Editing a nanobody against a Flavobacteriaceae cyclic nucleotide-binding domain

The target is a cyclic nucleotide-binding domain-containing protein from Flavobacteriaceae, possibly just one domain of it: MIDAEILLRYNGFIREFNKSDVIVVQGEEAKYYHQIVEGKVKMSNLNDEGKEFIQGIFSDGESFGEPPLFIGINYPTSAIALTHSSIILIAKEDFFRLLKKEKECCYELLQFLCYRLYYKSIMAPKISCNDSEKRVLTLLGFVKNRQRGKGELRIELTRQQIADMTGLRVETVIRAIKELEKKHLLRIERGKLFI

The starting binder is a 117-residue nanobody (VHH): QVQLQESGGGLVQPGGSLRLSCAASGFVSSILYYRWYRQAPGEEREFVAFIAVNDGGTNYADSVKGRFTISRDNGKNTLYLQMNSLKPEDTAVYFCVARTIKGTTSWGQGTQVTVSS

Structure prediction before any mutation:
Amino acid sequence: MIDAEILLRYNGFIREFNKSDVIVVQGEEAKYYHQIVEGKVKMSNLNDEGKEFIQGIFSDGESFGEPPLFIGINYPTSAIALTHSSIILIAKEDFFRLLKKEKECCYELLQFLCYRLYYKSIMAPKISCNDSEKRVLTLLGFVKNRQRGKGELRIELTRQQIADMTGLRVETVIRAIKELEKKHLLRIERGKLFI
Amino acid sequence: QVQLQESGGGLVQPGGSLRLSCAASGFVSSILYYRWYRQAPGEEREFVAFIAVNDGGTNYADSVKGRFTISRDNGKNTLYLQMNSLKPEDTAVYFCVARTIKGTTSWGQGTQVTVSS
Repeated sequence: MIDAEILLRYNGFIREFNKSDVIVVQGEEAKYYHQIVEGKVKMSNLNDEGKEFIQGIFSDGESFGEPPLFIGINYPTSAIALTHSSIILIAKEDFFRLLKKEKECCYELLQFLCYRLYYKSIMAPKISCNDSEKRVLTLLGFVKNRQRGKGELRIELTRQQIADMTGLRVETVIRAIKELEKKHLLRIERGKLFI
Repeated sequence: QVQLQESGGGLVQPGGSLRLSCAASGFVSSILYYRWYRQAPGEEREFVAFIAVNDGGTNYADSVKGRFTISRDNGKNTLYLQMNSLKPEDTAVYFCVARTIKGTTSWGQGTQVTVSS
């Protein structure tokens, strides 16, 4: 994403988070841009019924927490470390100074944000949409499309993570996966998913 | 290219203290941060401690908070892990790790720490 060297030049700093540490708390003032040096982070919020919805799972080189900075709102979701994670933080003021001076970084960020907007547009189901197979297949398609290699990809998301990312119950996800296998749109081997 | 060499491991009684050292050489100016990891026989490597080069910010695994301290010397080429109030479960091979600004990771060879009465 943005080169770590550039982030450090503009007063970026690195923090380490343990598995399950909360990096960003939903509702807090948005003060920092975050970029993962190494690790995995989920962005999630709870709905009115207390059920978790995962907005995304991000890894090395990916960013989070920047959209609220641009529009001046509090963080709408929490960020939670899924693994031990090293993260570069840069304060809002320094981040905007960086973007003003580093035009290529600004373009790369724009492309990244546009891809996330596209993902949300496709995955944001109509309230009345009941096609769970389509939701699951669409999510898995996005996971595969982010993979640059060719051939069959082993999906490393758990059934529960797929449920949390699609807004489905895990039992519904399990049934949808079975139906997709019957249609030859994915392969199951010893509980592992391939697409 | 960064090379790391750990030292200071050994046998110590429960409740005792030990200080590990890690000498860094090569392109040390490229190092972004250091970590200590440990690995007990038959187990996966476990994160222990972290220090950022740019501002000295630290982080620790919950299992060692308050007992272990990571630090760097004034010359900034030697990393330390001060281990106090040692327990039998701290027995492991301890590895020094450096991550560079270019994204490469260097591991030391490891040093054995044994906590036993």

The site on the target takes in Ala4, Glu5 and Leu8 in a helical region, the strand residues Phe13 through Glu16, Val37, Glu38 and Ser86, and the loop residues Gly12, Asn18 and His84. Numbering runs sequentially along each chain and follows no antibody scheme. All structures and binding effects here are computed, not measured. Each variant is built on and compared with the incumbent, meaning the best design so far.

The first variant is Y33R, in CDR1. The binder's Tyr33 lies against the target's Ile14, Val37, Glu38 and Ser86 and hydrogen-bonds to the last two. The predicted result is a large enhancement of binding, and this variant becomes the incumbent. Arg33 keeps the Ile14 contact and forms a salt bridge with Glu16. Elsewhere, the binder's Ile101 reaches the target's Leu8, while its Arg35 and Arg99 lose hydrogen bonds to Ser86 and the Val37 backbone, respectively. A positive charge beside two target glutamates apparently outweighs those losses.

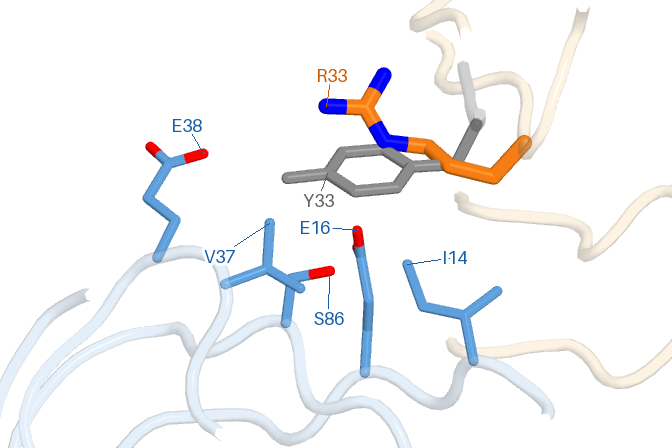
Y33R beside the target's Ile14, Glu16, Val37, Glu38 and Ser86, with the old side chain gray, the new one orange and target residues blue. Only one of the repeated predictions is pictured each time, with dashes for its possible hydrogen bonds; the discussion ignores those that don't recur across predictions.

Next is N54Q, in CDR2, where the binder's Asn54 only grazes the target's Leu8 and Gly12. The edit is likely to be very detrimental to binding, so the incumbent stays. The variant cannot be placed reliably on the target, and such light contacts do not explain why one extra methylene costs so much.

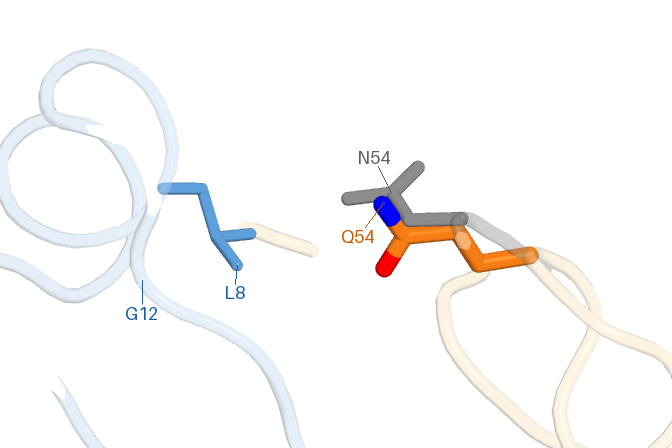
N54Q with the target's Leu8 and Gly12.

N59T changes a CDR2 asparagine that rests against the target's Glu16 and hydrogen-bonds to Asn18. With it, the binder is predicted to bind more readily, and the edit is carried forward. Thr59 still touches Glu16 and now hydrogen-bonds to its backbone in place of Asn18. A short, branched side chain may hold its hydroxyl in a good position against the target strand.

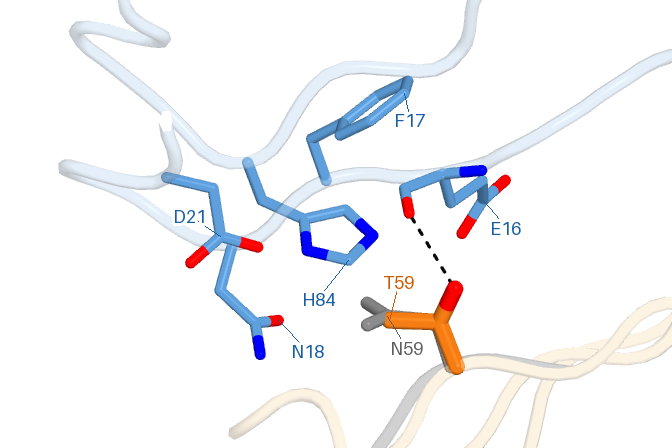
N59T with the target's Glu16, Phe17, Asn18, Asp21 and His84.

I101W is in CDR3, where the binder's Ile101 sits against the target's Glu5 and Leu8. After this edit, the binder is expected to show a large loss in affinity, and Ile101 stays. The tryptophan touches Glu5 but no longer Leu8, and the neighboring Lys102 loses its salt bridge to Glu5. The indole is probably too bulky to settle against the helix as isoleucine does.

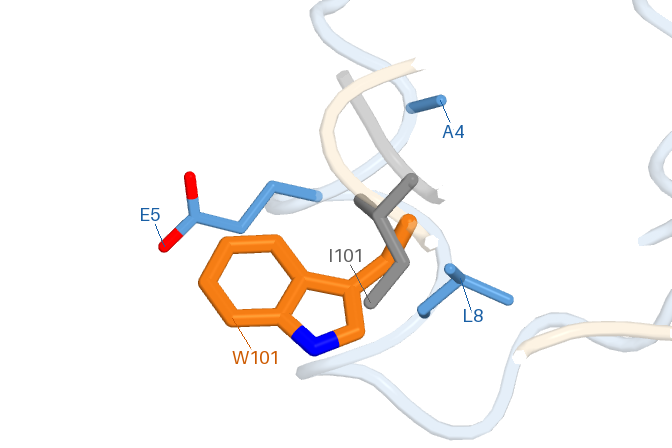
I101W with the target's Ala4, Glu5 and Leu8.

T59H replaces the threonine that touches the target's Glu16 and bonds to its backbone. In the model, it seems to hurt binding badly, so Thr59 is kept. No dependable binding mode emerges. A plausible reading is that the imidazole ring cannot fit where the small hydroxyl makes its bond.

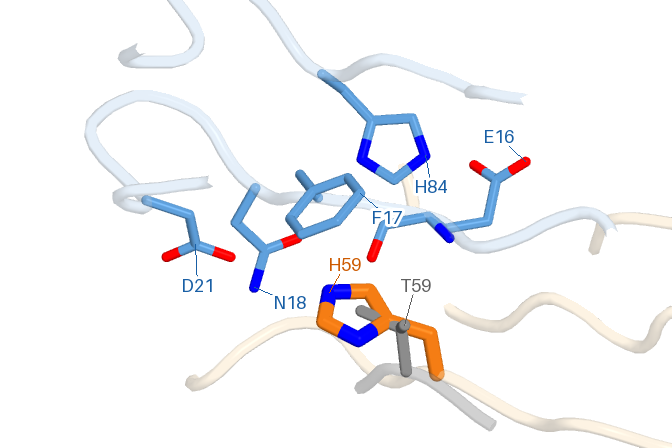
T59H with the target's Glu16, Phe17, Asn18, Asp21 and His84.

D55E+T59S changes two CDR2 residues: Asp55, which forms a salt bridge with the target's Arg15, and Thr59, the partner of Glu16. Should the binder carry both edits, its predicted affinity falls sharply, and neither is kept. Glu55 merely brushes Phe13 and Ile14, and Ser59 hardly reaches Glu16. Both edits preserve the functional group, yet the salt bridge and the backbone hydrogen bond are gone. Side-chain length and shape may matter here, though the blame cannot be divided between the two.

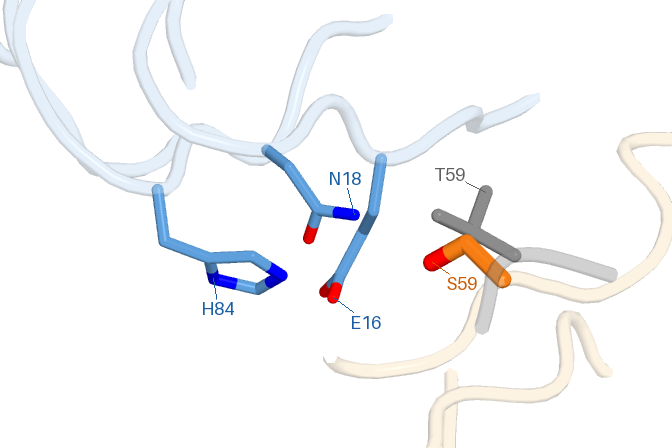
The T59S edit of this pair, with the target's Glu16, Asn18 and His84.

N54D+D55P also sits in CDR2. In the current incumbent, Asn54 hydrogen-bonds to the backbone of the target's Gly12, and Asp55 pairs with Arg15. What follows is a severe predicted impairment, and the incumbent stands. The bound arrangement is too uncertain to read contacts from. Aspartate lacks asparagine's side-chain hydrogen-bond donor, while proline removes the charge at 55 and constrains the loop, so either edit could be responsible.

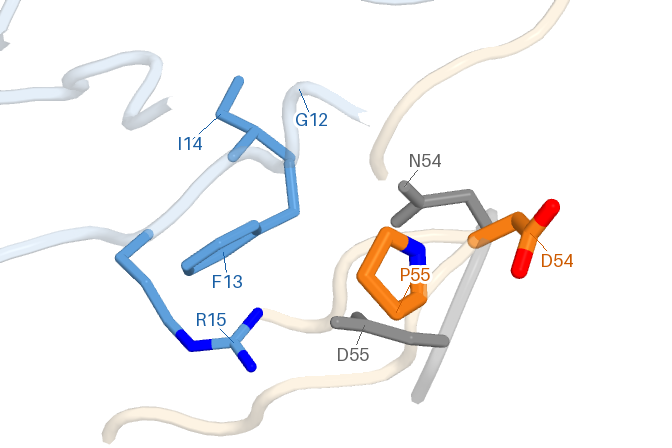
N54D+D55P laid onto the earlier design's pose, with the target's Gly12, Phe13, Ile14 and Arg15.

A52K alters a CDR2 alanine that makes only glancing contact with the target's Ile14 and Arg15. It is likely to be strongly detrimental to binding and is dropped. The model finds no convincing complex. Lysine would bring a long, positive side chain close to Arg15, so crowding and charge repulsion are both reasonable suspects.

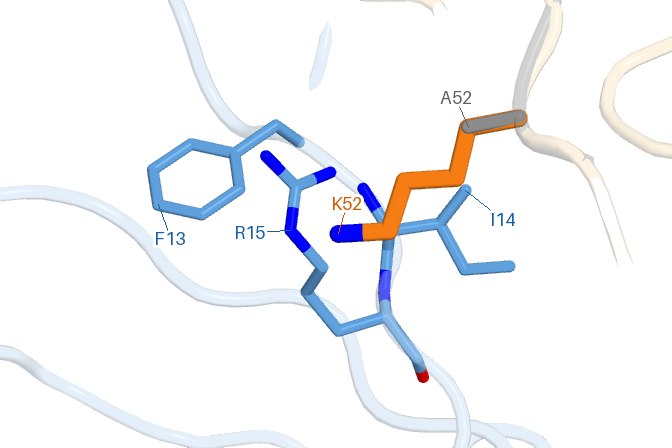
A52K laid onto the earlier design's pose, with the target's Phe13, Ile14 and Arg15.

R33F swaps out Arg33, which in the present incumbent lies against the target's Ile14 and forms salt bridges with both Glu16 and Glu38. The binder is now predicted to bind far less readily, so Arg33 remains. This variant has no trustworthy placement. Phenylalanine could cover Ile14 but cannot pair with either carboxylate, which suggests that hydrophobic contact alone is not enough.

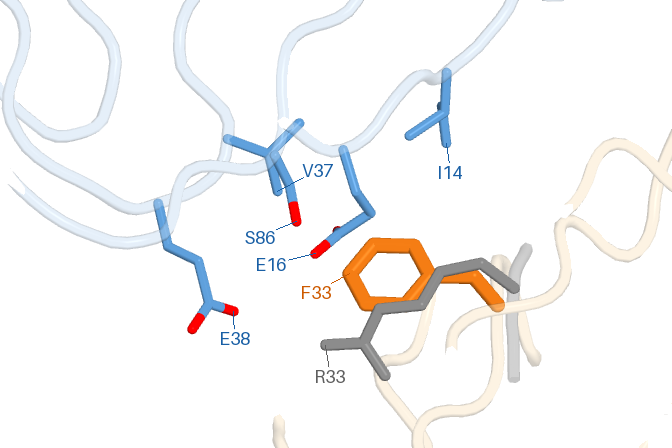
R33F with the target's Ile14, Glu16, Val37, Glu38 and Ser86.

R35K edits the other CDR1 arginine, which also bridges the target's Glu16 and Glu38. After this swap, the binder shows a steep loss in computed affinity, and Arg35 is retained. The complex is not modelled with any certainty. Since lysine keeps the charge, the likely difference is arginine's longer reach and broad guanidinium group, which can engage two carboxylates at once.

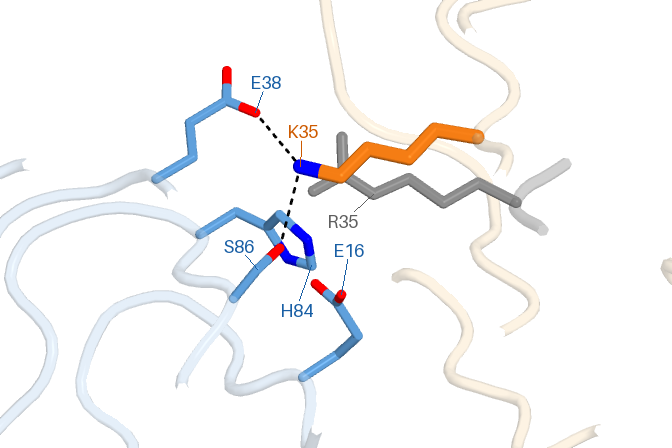
R35K with the target's Glu16, Glu38, His84 and Ser86.

G57D adds a side chain to a CDR2 glycine that only skims the target's Arg15. It seems about binding-neutral in the prediction, so the incumbent is unchanged. Asp57 does lie against Arg15 and forms a salt bridge with it. That new bond may add little because the binder's Asp55 already pairs with Arg15 in the incumbent, or because desolvating the carboxylate offsets the gain.

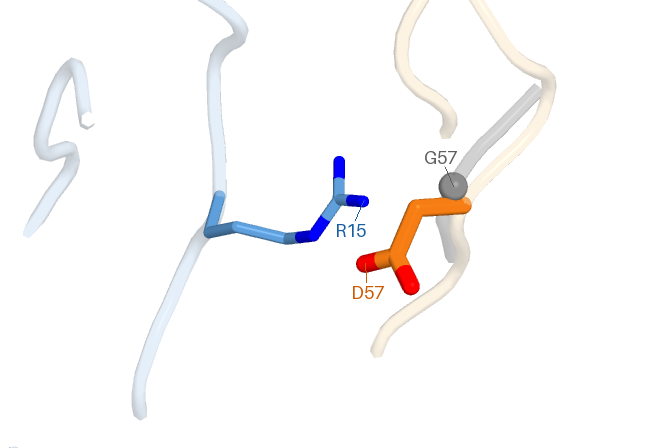
G57D with the target's Arg15.

R33N returns to the arginine that contacts the target's Ile14, Glu16 and Glu38. Should the binder carry it, affinity is expected to fall a long way, and the edit is discarded. No credible bound structure results. Asparagine is polar but short and neutral. Together with tyrosine and phenylalanine, it suggests that this position needs a positive charge that can reach the glutamates.

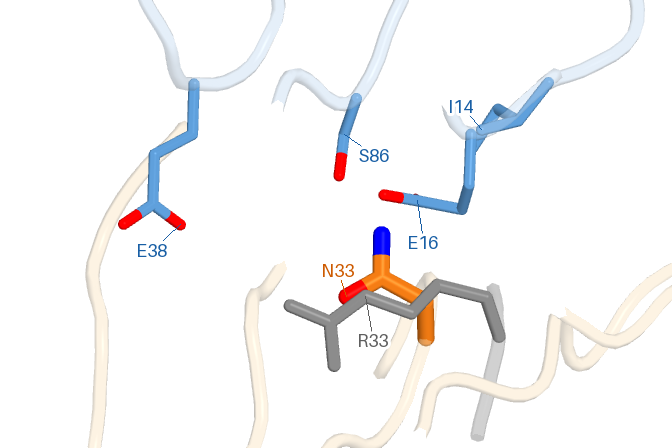
R33N with the target's Ile14, Glu16, Glu38 and Ser86.

F50W enlarges a CDR2 ring that lies across the target's Ile14, Arg15 and Glu16. The predicted consequence is a major impairment of binding, and Phe50 stays. The variant does not settle into a reliable position. Phenylalanine probably fills the space against the strand already, leaving no room for a second ring.

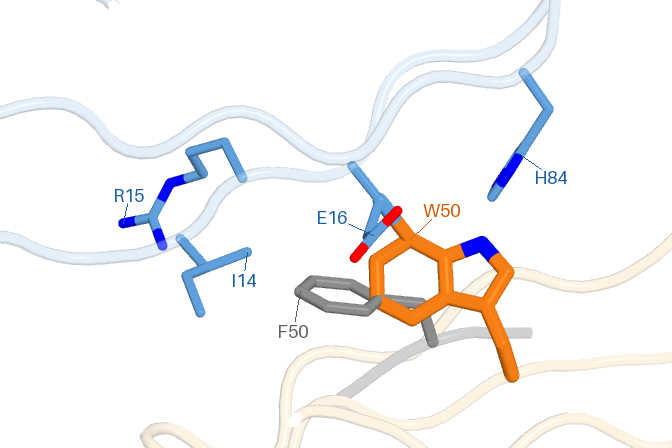
F50W with the target's Ile14, Arg15, Glu16 and His84.

N54Q+G57A changes the binder's Asn54, hydrogen-bonded to the target's Gly12 backbone, and Gly57, in faint contact with Arg15. The pair is likely to be beneficial for binding, and both edits go into the new incumbent. Gln54 gives up the hydrogen bond and only brushes Leu8, Gly12 and Phe13, while Ala57 rests against Arg15. The added methyl might improve the fit or steady the loop. However, G57A is never tested alone, and N54Q alone fared much worse in a background without Thr59, so the credit belongs to the pair.

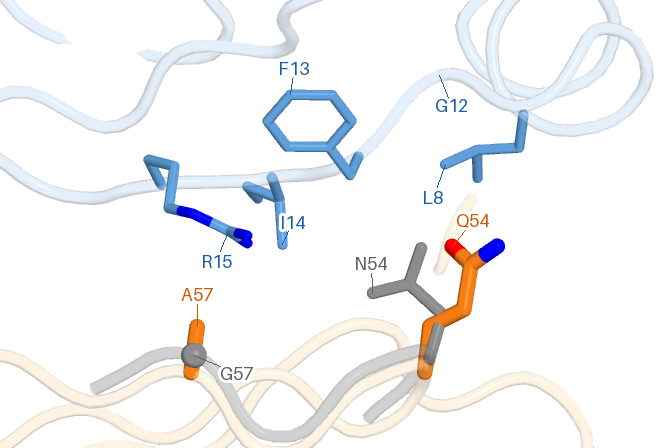
N54Q+G57A with the target's Leu8, Gly12, Phe13, Ile14 and Arg15.

F50W is then tried on this new incumbent, where Phe50 still covers the target's Ile14, Arg15 and Glu16. The binder is again predicted to bind much less readily, and the edit is not kept. Its placement on the target is once more uncertain. The same outcome in two backgrounds supports a size limit at this position.

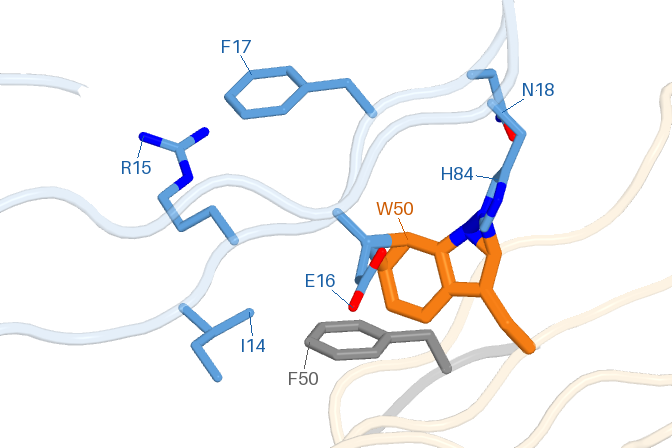
F50W with the target's Ile14, Arg15, Glu16, Phe17, Asn18 and His84.

The best design overall is Y33R+N54Q+G57A+N59T, with a confidently modelled interface and far better predicted binding than the start: QVQLQESGGGLVQPGGSLRLSCAASGFVSSILRYRWYRQAPGEEREFVAFIAVQDGATTYADSVKGRFTISRDNGKNTLYLQMNSLKPEDTAVYFCVARTIKGTTSWGQGTQVTVSS

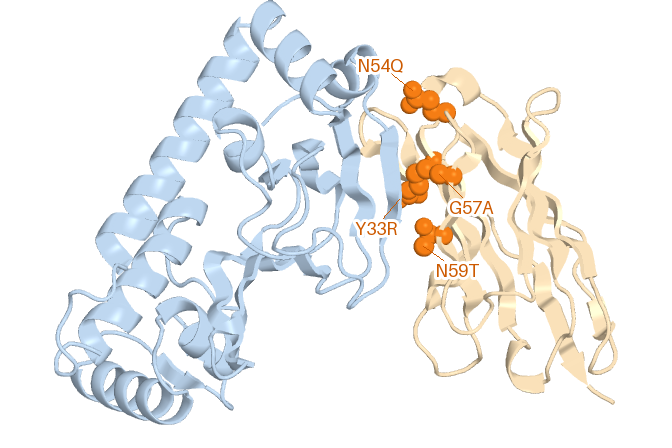
The whole final complex, with the target pale blue, the binder pale orange and the side chains that differ from the start as orange spheres.

For this target, the predictions favor arginines at binder positions 33 and 35, facing the acidic pair Glu16 and Glu38, with Arg99 also pairing with Glu38. Along the target strand from Ile14 to Glu16, they favor phenylalanine at 50, a small residue at 52, aspartate at 55 for Arg15, and threonine at 59 for the Glu16 backbone. Gln54 and Ala57 are supported only as a pair. At the helix, the favored arrangement is a compact hydrophobic Ile101 against Glu5 and Leu8, with Lys102 bridging to Glu5. The binder's Leu32 (against Leu8 and Ile14), Phe47 (against His84) and Tyr60 (a backbone hydrogen bond to Asn18) complete the interface but are never varied.

The predictions disfavor neutral residues at 33, lysine at 35 or 52, and bulkier rings at 50, 59 or 101, as well as both double edits that replace Asp55. A second acid aimed at Arg15 brings no clear predicted gain.